The target was an MrfA-like Zn-binding domain-containing protein.

Target sequence: MSVISLPDRNETLRDAVETVWYFIGEVEDVGELKYERKKAKVHTVLDGINDDEVFAEVKVRRGQSAETSKSIKHAEMETLIASKDELGDDKPDGNFFARNLPRDCWDAPWMSQVERVVLVHRLREVMAQAGFTRFEAVSPDIDGELEMGVQRAALAREITWLPAIEKRGEGIFIQFRKDAVEQWASRQDLIARGTRLLAGYEAWKGEYSGAHKKVVEAGGLLPYVLFHSFSHLLVTAVSLECGYPASSIRERIYTIPDVGYGILLYTGTSDAEGTLGGLVQVGRRIHEHIHNALEMGELCSNDSVCAQHEPANQHERRFLHGAACHGCLLISETYCEQHNEFLDRALVVPTVDHLGIEFFSLRGS

Starting minibinder sequence: GDPVAGYELLKTLSNDDIRAEIRRDPKTGLNVAVFRDKKTGEILLVIQNMKKEDPSAVALLARHILNS

Folding the sequences together gives this model.
């Protein structure tokens, strides 16, 4: 399990409510809250916070408002898209700092699907490592099943202890236009392709006992395969053009249908030299690398076979692929978050089969 | 016994069913998130930061575990 240390946009509100809980914990409406806010101790702590927000937080803390379960990537994406020009604080020992690259620095015809390019100057990734032989542990990455997994470990006579580690580095966050992705995904030919990808995913879950049961948010599989494939093309282009070792970069794919779509490329080790030709500097020219990635993606040395590969082809035991092979999309597993699965080059760019399902265009149309 | 009873309590997070206690081992200075069943008090999981210093790392993991 891995989490990026993003600013907690609600932490100030939660800390303020906790500080004055004695006074406001039992208010039944905003009127009672306004009365309590007149008290000097409460007024000082809550200064500048909207009454409706305070009251909503009181209800959440009392358990009178159910909070919807959210994946780690869902919560991270909500924070990433809510920022305007900057996110976090530019402090040397801080956990996160990012700044938008101005549109006139990266805008081009082939960038028409991109909403923002964000340079992440500083990030901390926190990882809980499962599978260490020193720990007889249930994996903590089972979403919504923590109670079941931990209860089984307790019945096995030992308390599960998992190590956590911190890694620091740089990143590039690329946010895509939500309307563009959803309009593309709603086409009948894309719905048909997505149905085949989903059939392959369901077959894969049935064959691999103990595989990750939740790879993507509901309805996010088709956009995931698109941006995962795009990410692989992009890192290949960056590696070839900048001499940047692909093994030093990690991907994080965000496909959250009600929230948004993006990719984060980031340094994933404490040994990475974020300042020696650093990933932020690559990001300043990301539109050039994207151009070359899209151009490279149009041909595979194994076309026609690669381009003709269909999702859910059980005869080839390649459930999770469209057009993908070692000649185009398969890369080092240290970069890839999904072991080179969930890939389809035909979603990204035109292939020799001319399926017309690609999301990107070199000419901006 | 309770293997974390001697650890300094720094912060508590919770959802409807689970309480996460952010604690520091006074001997090593390492921080932990201790997940307990709210009804029984039994320890369900411990996550230990392998780097000394900032309890915010395990608190971040705990917040996301409780919200997922």
């Amino acid at each position: 399990m891995s989490v990026i240390s993003l600013p907690d946009r609600n932490e100030t509100l939660r800390d303020a409510v906790e500080t004055v809980w004695y006074f406001i914990g039992e208010v039944e409406d905003v009127g009672e809250l306004k009365y309590e806010r007149k008290k000097a101790k409460v007024h000082t702590v809550l200064d500048g916070i909207n009454d409706d927000e305070v009251f909503a937080e009181v209800k959440v803390r009392r358990g009178q408002s159910a909070e919807t379960s959210k994946s780690i990537k869902h919560a991270e994406m909500e924070t990433l898209i809510a920022s305007k020009d900057e996110l976090g604080d530019d402090k040397p020992d801080g956990n996160f700092f990012a700044r938008n690259l101005p549109r006139d620095c990266w805008d081009a015809p082939w960038m028409s699907q991109v909403e923002r390019v964000v340079l992440v100057h500083r990030l901390r990734e926190v990882m809980a490592q499962a599978g260490f032989t020193r720990f007889e542990a249930v994996s903590p990455d089972i979403d919504g099943e923590l109670e079941m997994g931990v209860q089984r470990a307790a019945l096995a006579r030992e308390i599960t202890w998992l190590p956590a580690i911190e890694k620091r580095g740089e990143g590039i966050f690329i946010q895509f236009r939500k309307d563009a992705v959803e309009q593309w995904a709603s086409r009948q030919d894309l719905i048909a392709r997505g149905t085949r990808l989903l059939a392959g995913y369901e077959a894969w879950k049935g064959e691999y006992s103990g595989a990750h049961k939740k790879v993507v948010e509901a309805g996010g599989l088709l956009p995931y395969v698109l941006f995962h494939s795009f990410s692989h093309l992009l890192v290949t282009a960056v590696s070839l053009e900048c001499g940047y070792p692909a093994s030093s970069i990690r991907e994080r794919i965000y496909t959250i249908p009600d929230v948004g779509y993006g990719i984060l490329l980031y340094t994933g080790t404490s040994d990475a030299e974020g300042t020696l030709g650093g990933l932020v500097q690559v990001g300043r020219r990301i539109h050039e690398h994207i151009h070359n990635a899209l151009e490279m993606g149009e041909l595979c040395s194994n076309d026609s076979v690669c381009a003709q590969h269909e999702p859910a082809n059980q005869h080839e035991r390649r459930f999770l692929h469209g057009a993908a092979c070692h000649g185009c999309l398969l890369i080092s597993e240290t970069y890839c978050e999904q072991h080179n699965e969930f890939l389809d080059r035909a979603l990204v760019v035109p292939t020799v089969d001319h399926l017309g399902i690609e999301f990107f265009s070199l000419r901006g149309s | 016994g309770d293997p974390v009873a001697g650890y300094e309590l720094l912060k508590t997070l919770s959802n409807d069913d689970i309480r996460a206690e952010i604690r520091r081992d006074p001997k090593t200075g390492l921080n932990v998130a201790v997940f307990r069943d709210k009804k029984t008090g039994e320890i369900l999981l411990v996550i230990q930061n392998m780097k000394k210093e900032d309890p915010s790392a395990v608190a971040l993991l705990a917040r996301h575990i409780l919200n997922s």

All structures and effects described here were predicted by a model and remain unverified by experiment.

## Step 1: E53T

The mutation E53T replaced Glu53, a binder loop residue with no lasting contact with the target. The variant was predicted to bind better and became the running best. Thr53 lay against the target's Glu166 and hydrogen-bonded to it, suggesting that a short hydroxyl side chain suited this acidic neighbour better than another negative charge.

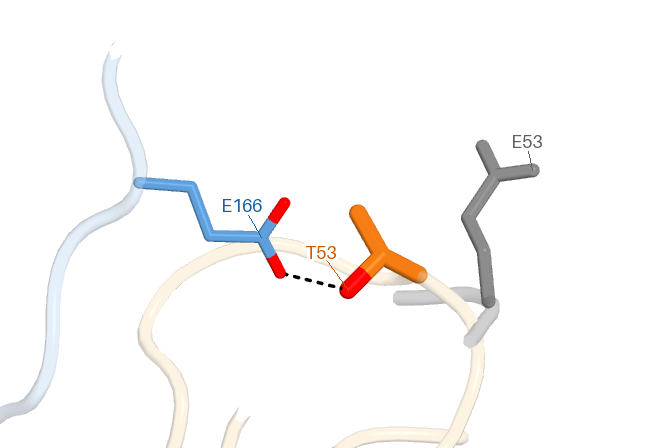
E53T beside target Glu166, with the old side chain in gray, the new one in orange and the target in blue. Throughout, dashed lines are the polar contacts of just the one model drawn; the description keeps to bonds found in a majority of the models.

## Step 2: I47M

Ile47, on the binder's fourth strand, only grazed the target's Leu162 and Ala164. I47M was predicted to be harmful and was dropped. Met47 brushed target Ala128 and Leu162, so the contacts explained little; the β-branched isoleucine may have supported the strand better.

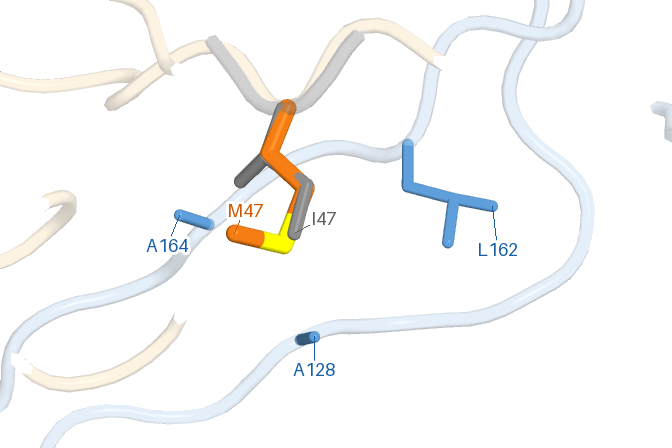
I47M with target Ala128, Leu162 and Ala164.

## Step 3: V46I

V46I enlarged Val46, a binder strand residue that formed backbone hydrogen bonds with target Thr160 and Leu162 and rested on Trp161. The predicted effect was neutral, and valine stayed. Ile46 kept these interactions and also reached target Ile159, with no evident benefit.

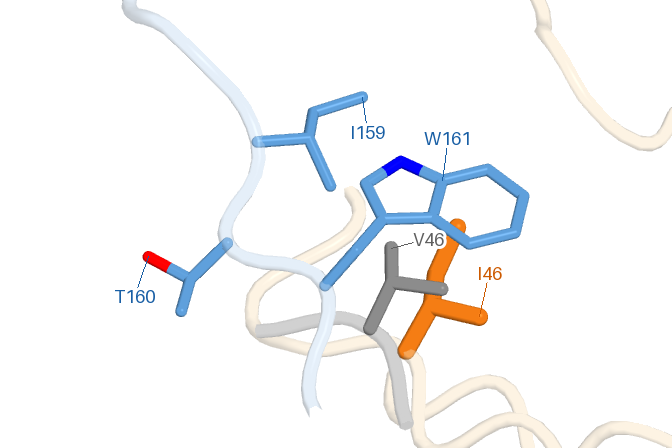
V46I with target Ile159, Thr160 and Trp161.

## Step 4: H64L

In the binder's helix, His64 sat against target Met1, Val3 and Ile72. The H64L variant was predicted to bind worse than the running best. Leu64 lost Val3, the binder shifted, and its Leu61 exchanged target Met1 for Met127. The flat histidine ring probably fitted this patch better than a branched aliphatic side chain.

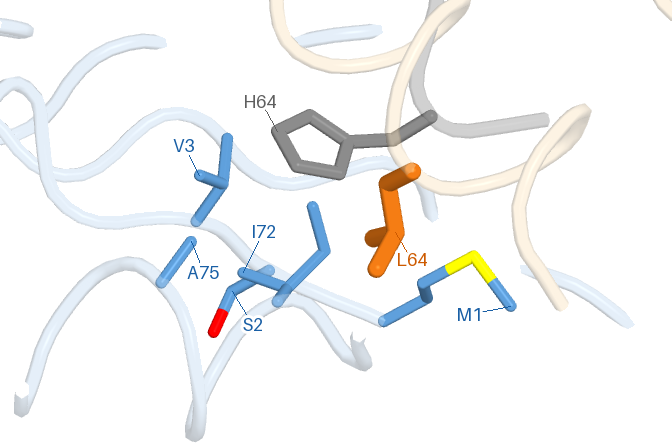
H64L with target Met1, Val3 and Ile72.

## Step 5: V46L + R63T

V46L + R63T altered the binder's Val46, paired with target Thr160 and Leu162 beside Trp161, and its helical Arg63, close to the like-charged target Arg14. The predicted effect was negative, and neither mutation was kept. Leu46 preserved the pairing and added Ile159, Thr63 made no stable contact, and binder Val4 lost target Trp161. Any relief of charge repulsion was apparently outweighed, although neither mutation could be blamed alone.

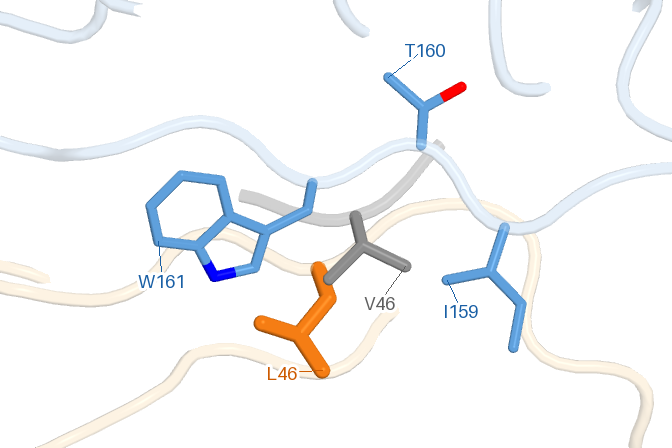
V46L with target Ile159, Thr160 and Trp161.

## Step 6: K51R

The binder's loop residue Lys51 made only glancing contact with target Glu166. K51R was predicted to be harmless but was not carried forward. Arg51 found no consistent partner, so the exchange probably just preserved a peripheral positive charge.

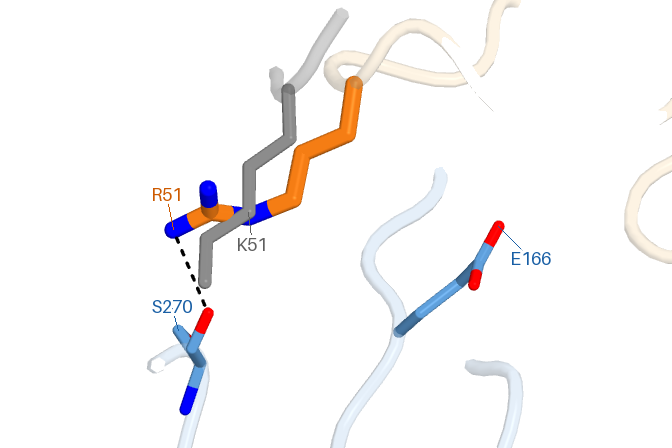
K51R with target Glu166 and Ser270.

## Step 7: A57R

A57R placed a long, charged side chain in the binder's helix, where Ala57 had nestled against target Val126 and Glu166. The variant was predicted to bind far worse and was discarded. It could not be placed reliably on the target, leaving its contacts unknown. Most likely, arginine was too large for the space.

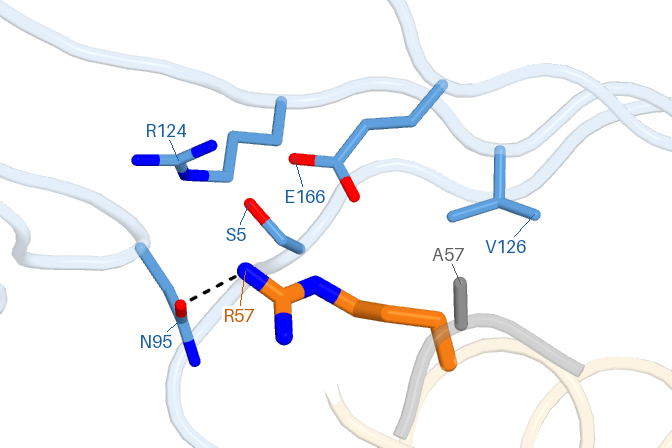
A57R with target Arg124, Val126 and Glu166.

## Step 8: R63I + N67D

R63I + N67D changed the end of the binder's helix, where Arg63 lay near target Arg14 and Asn67 made a backbone hydrogen bond to target Ser69. The predicted effect was strongly negative, and the running best stood. No dependable binding arrangement emerged, so the loss could not be traced to a contact or to either mutation.

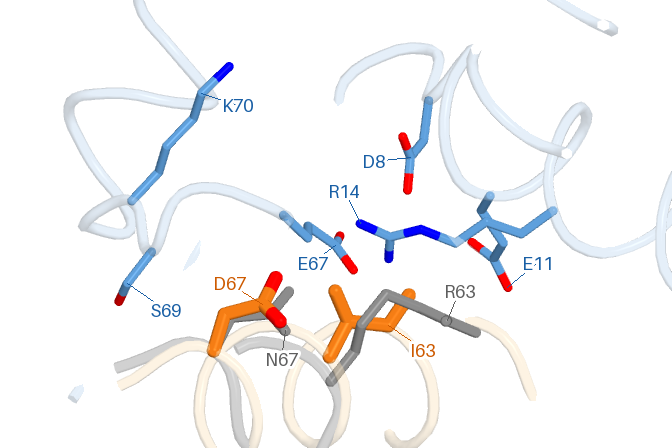
R63I + N67D with target Arg14, Ser69 and Lys70.

## Step 9: L45T

Leu45, on the binder's fourth strand, leaned on target Thr160 and Leu162. L45T left predicted binding about the same and was not adopted. Thr45 hydrogen-bonded to the Thr160 backbone, while binder Pro3 lost target Ile159. The polar bond may have compensated for the lost packing.

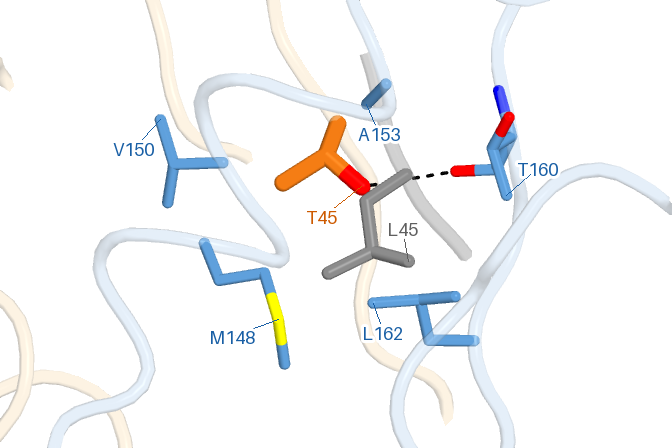
L45T with target Val150, Thr160 and Leu162.

## Step 10: N49K

N49K introduced a positive charge on the same strand, where Asn49 hydrogen-bonded to target Glu166. It was predicted to be harmful and was set aside. Lys49 formed a salt bridge with Glu166 and touched target Ala164 and Ile165, but the binder moved and its Ala57 lost Glu166. The salt bridge perhaps failed to repay the cost of partly burying a charge.

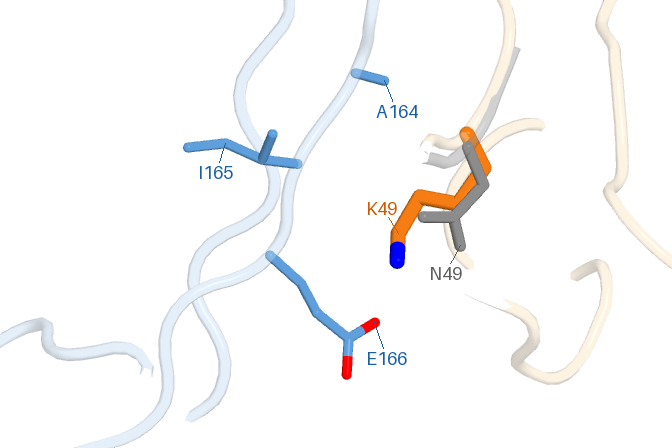
N49K with target Ala164, Ile165 and Glu166.

## Step 11: L44A + A57L

L44A + A57L shortened the binder's strand residue Leu44, which skimmed target Gln151, Ala153 and Thr160, and enlarged its Ala57, which met target Val126 and Glu166. The pair was predicted to bind far worse than the running best.

Ala44 gained target Leu155 and a backbone hydrogen bond with Thr160, while Leu57 added target Ser5 and Arg124. The binder shifted: its Leu61 gained target Val3, but its Gln48, Ser56 and Leu60 lost Trp161, Arg124 and Ser5, respectively. As with A57R, crowding at position 57 was plausible, although L44A may have contributed.

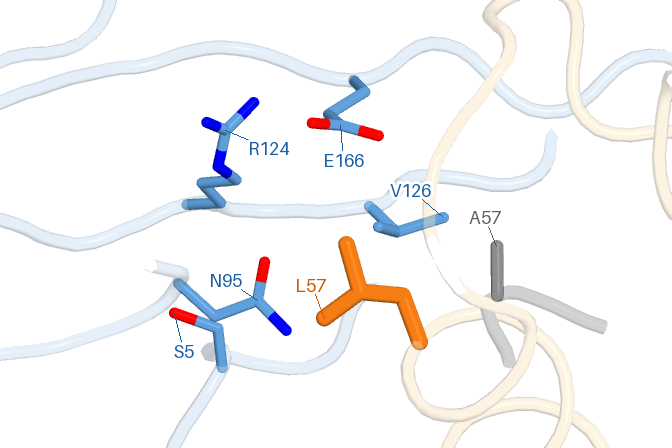
A57L with target Ser5, Arg124, Val126 and Glu166.

## Step 12: D37E + N49M

D37E + N49M replaced Asp37, on the binder's third strand and without a regular target partner, and Asn49, hydrogen-bonded to target Glu166. This variant was predicted to bind far better and became the running best.

Glu37 likewise had no partner, whereas Met49 settled against target Val126, Ala164 and Ile165; binder Ala57 lost Glu166. A flexible, uncharged side chain covering this hydrophobic patch was the likeliest explanation, but neither mutation was tested alone.

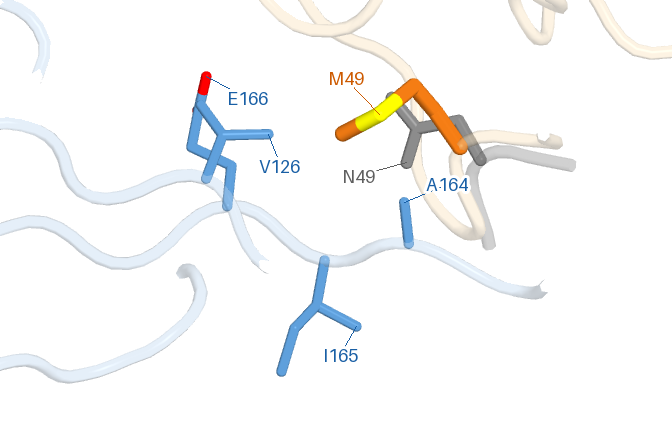
N49M with target Val126, Ala164, Ile165 and Glu166.

## Step 13: V4A + M50Q

V4A + M50Q affected two binder loops. Val4 touched target Trp161, while Met50 lay on target Pro163 and shared a backbone hydrogen bond with Ala164. Together the mutations were predicted to be harmless, and the running best was unchanged. Ala4 lost Trp161, while Gln50 kept the methionine's interactions and added target Ile165. Either both changes mattered little or their effects cancelled.

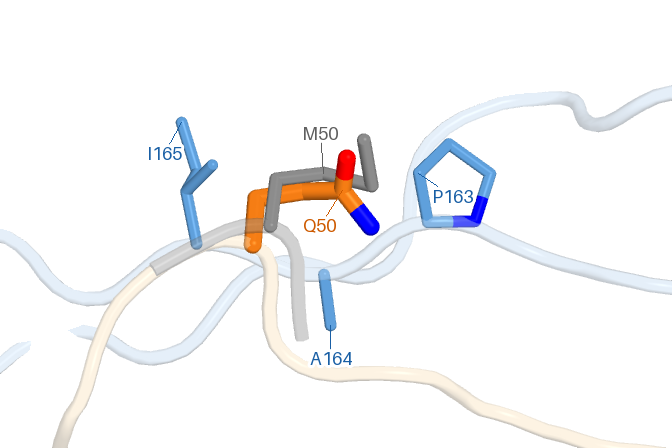
M50Q with target Pro163, Ala164 and Ile165.

## Step 14: T53V

T53V swapped a hydroxyl for a methyl group at binder Thr53, which now rested against target Glu166. The predicted effect was strongly negative, so threonine was retained. The binder shifted, leaving Val53 in faint contact with target Val126 and Glu166. Because the side chains are similar in size, polarity probably mattered, even though the hydrogen bond of step 1 was no longer evident in the running best.

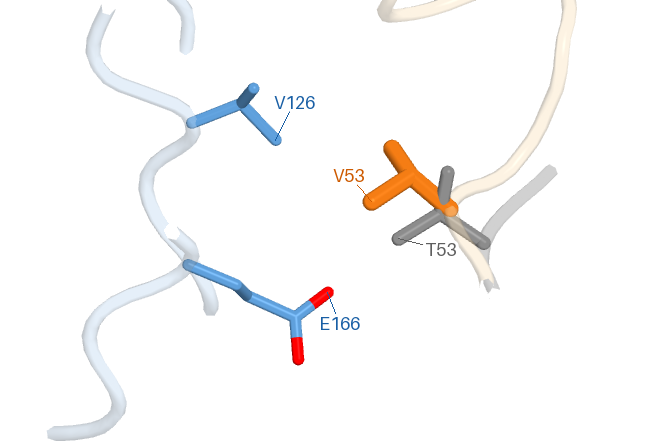
T53V with target Val126 and Glu166, the previous binder superimposed on the new pose.

## What the predictions favor

The best design overall carried D37E + N49M + E53T and was predicted to bind far better than the start, with a confidently modelled interface.

Final sequence: GDPVAGYELLKTLSNDDIRAEIRRDPKTGLNVAVFREKKTGEILLVIQMMKKTDPSAVALLARHILNS

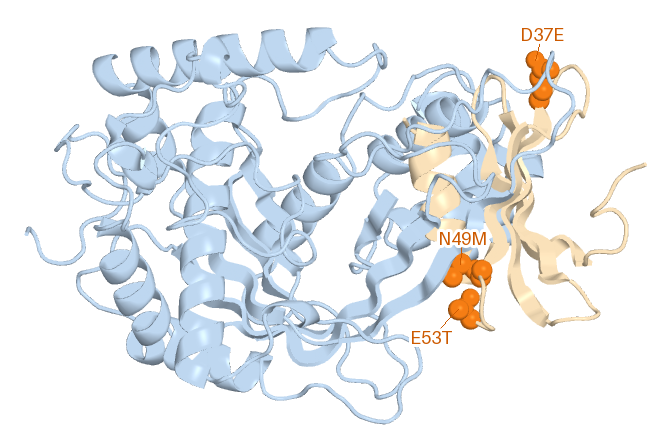
The final complex, with the target in pale blue, the binder in pale orange and the side chains that differ from the start as orange spheres.

The predictions favor a binder that pairs its backbone, through positions 46, 48 and 50, with target Thr160, Leu162 and Ala164. Some side-chain variation was tolerated at binder positions 45, 46, 50 and 51, while isoleucine was preferred to methionine at 47. The best variant placed hydrophobic Met49 over target Val126, Ala164 and Ile165, and small, polar Thr53 beside target Glu166.

In the binder's helix, the predictions favor a small residue at 57 and histidine over leucine at 64. Alongside them, hydrophobic Leu60, Leu61 and Ile65 covered the target's N-terminal region and Ser56 hydrogen-bonded to target Arg124, although these positions were never varied. The predictions argue against bulk at 57, lysine at 49 and loss of the hydroxyl at 53. They also suggest caution in replacing Arg63, since both paired mutations that removed it were predicted to be harmful despite its like-charged neighbour.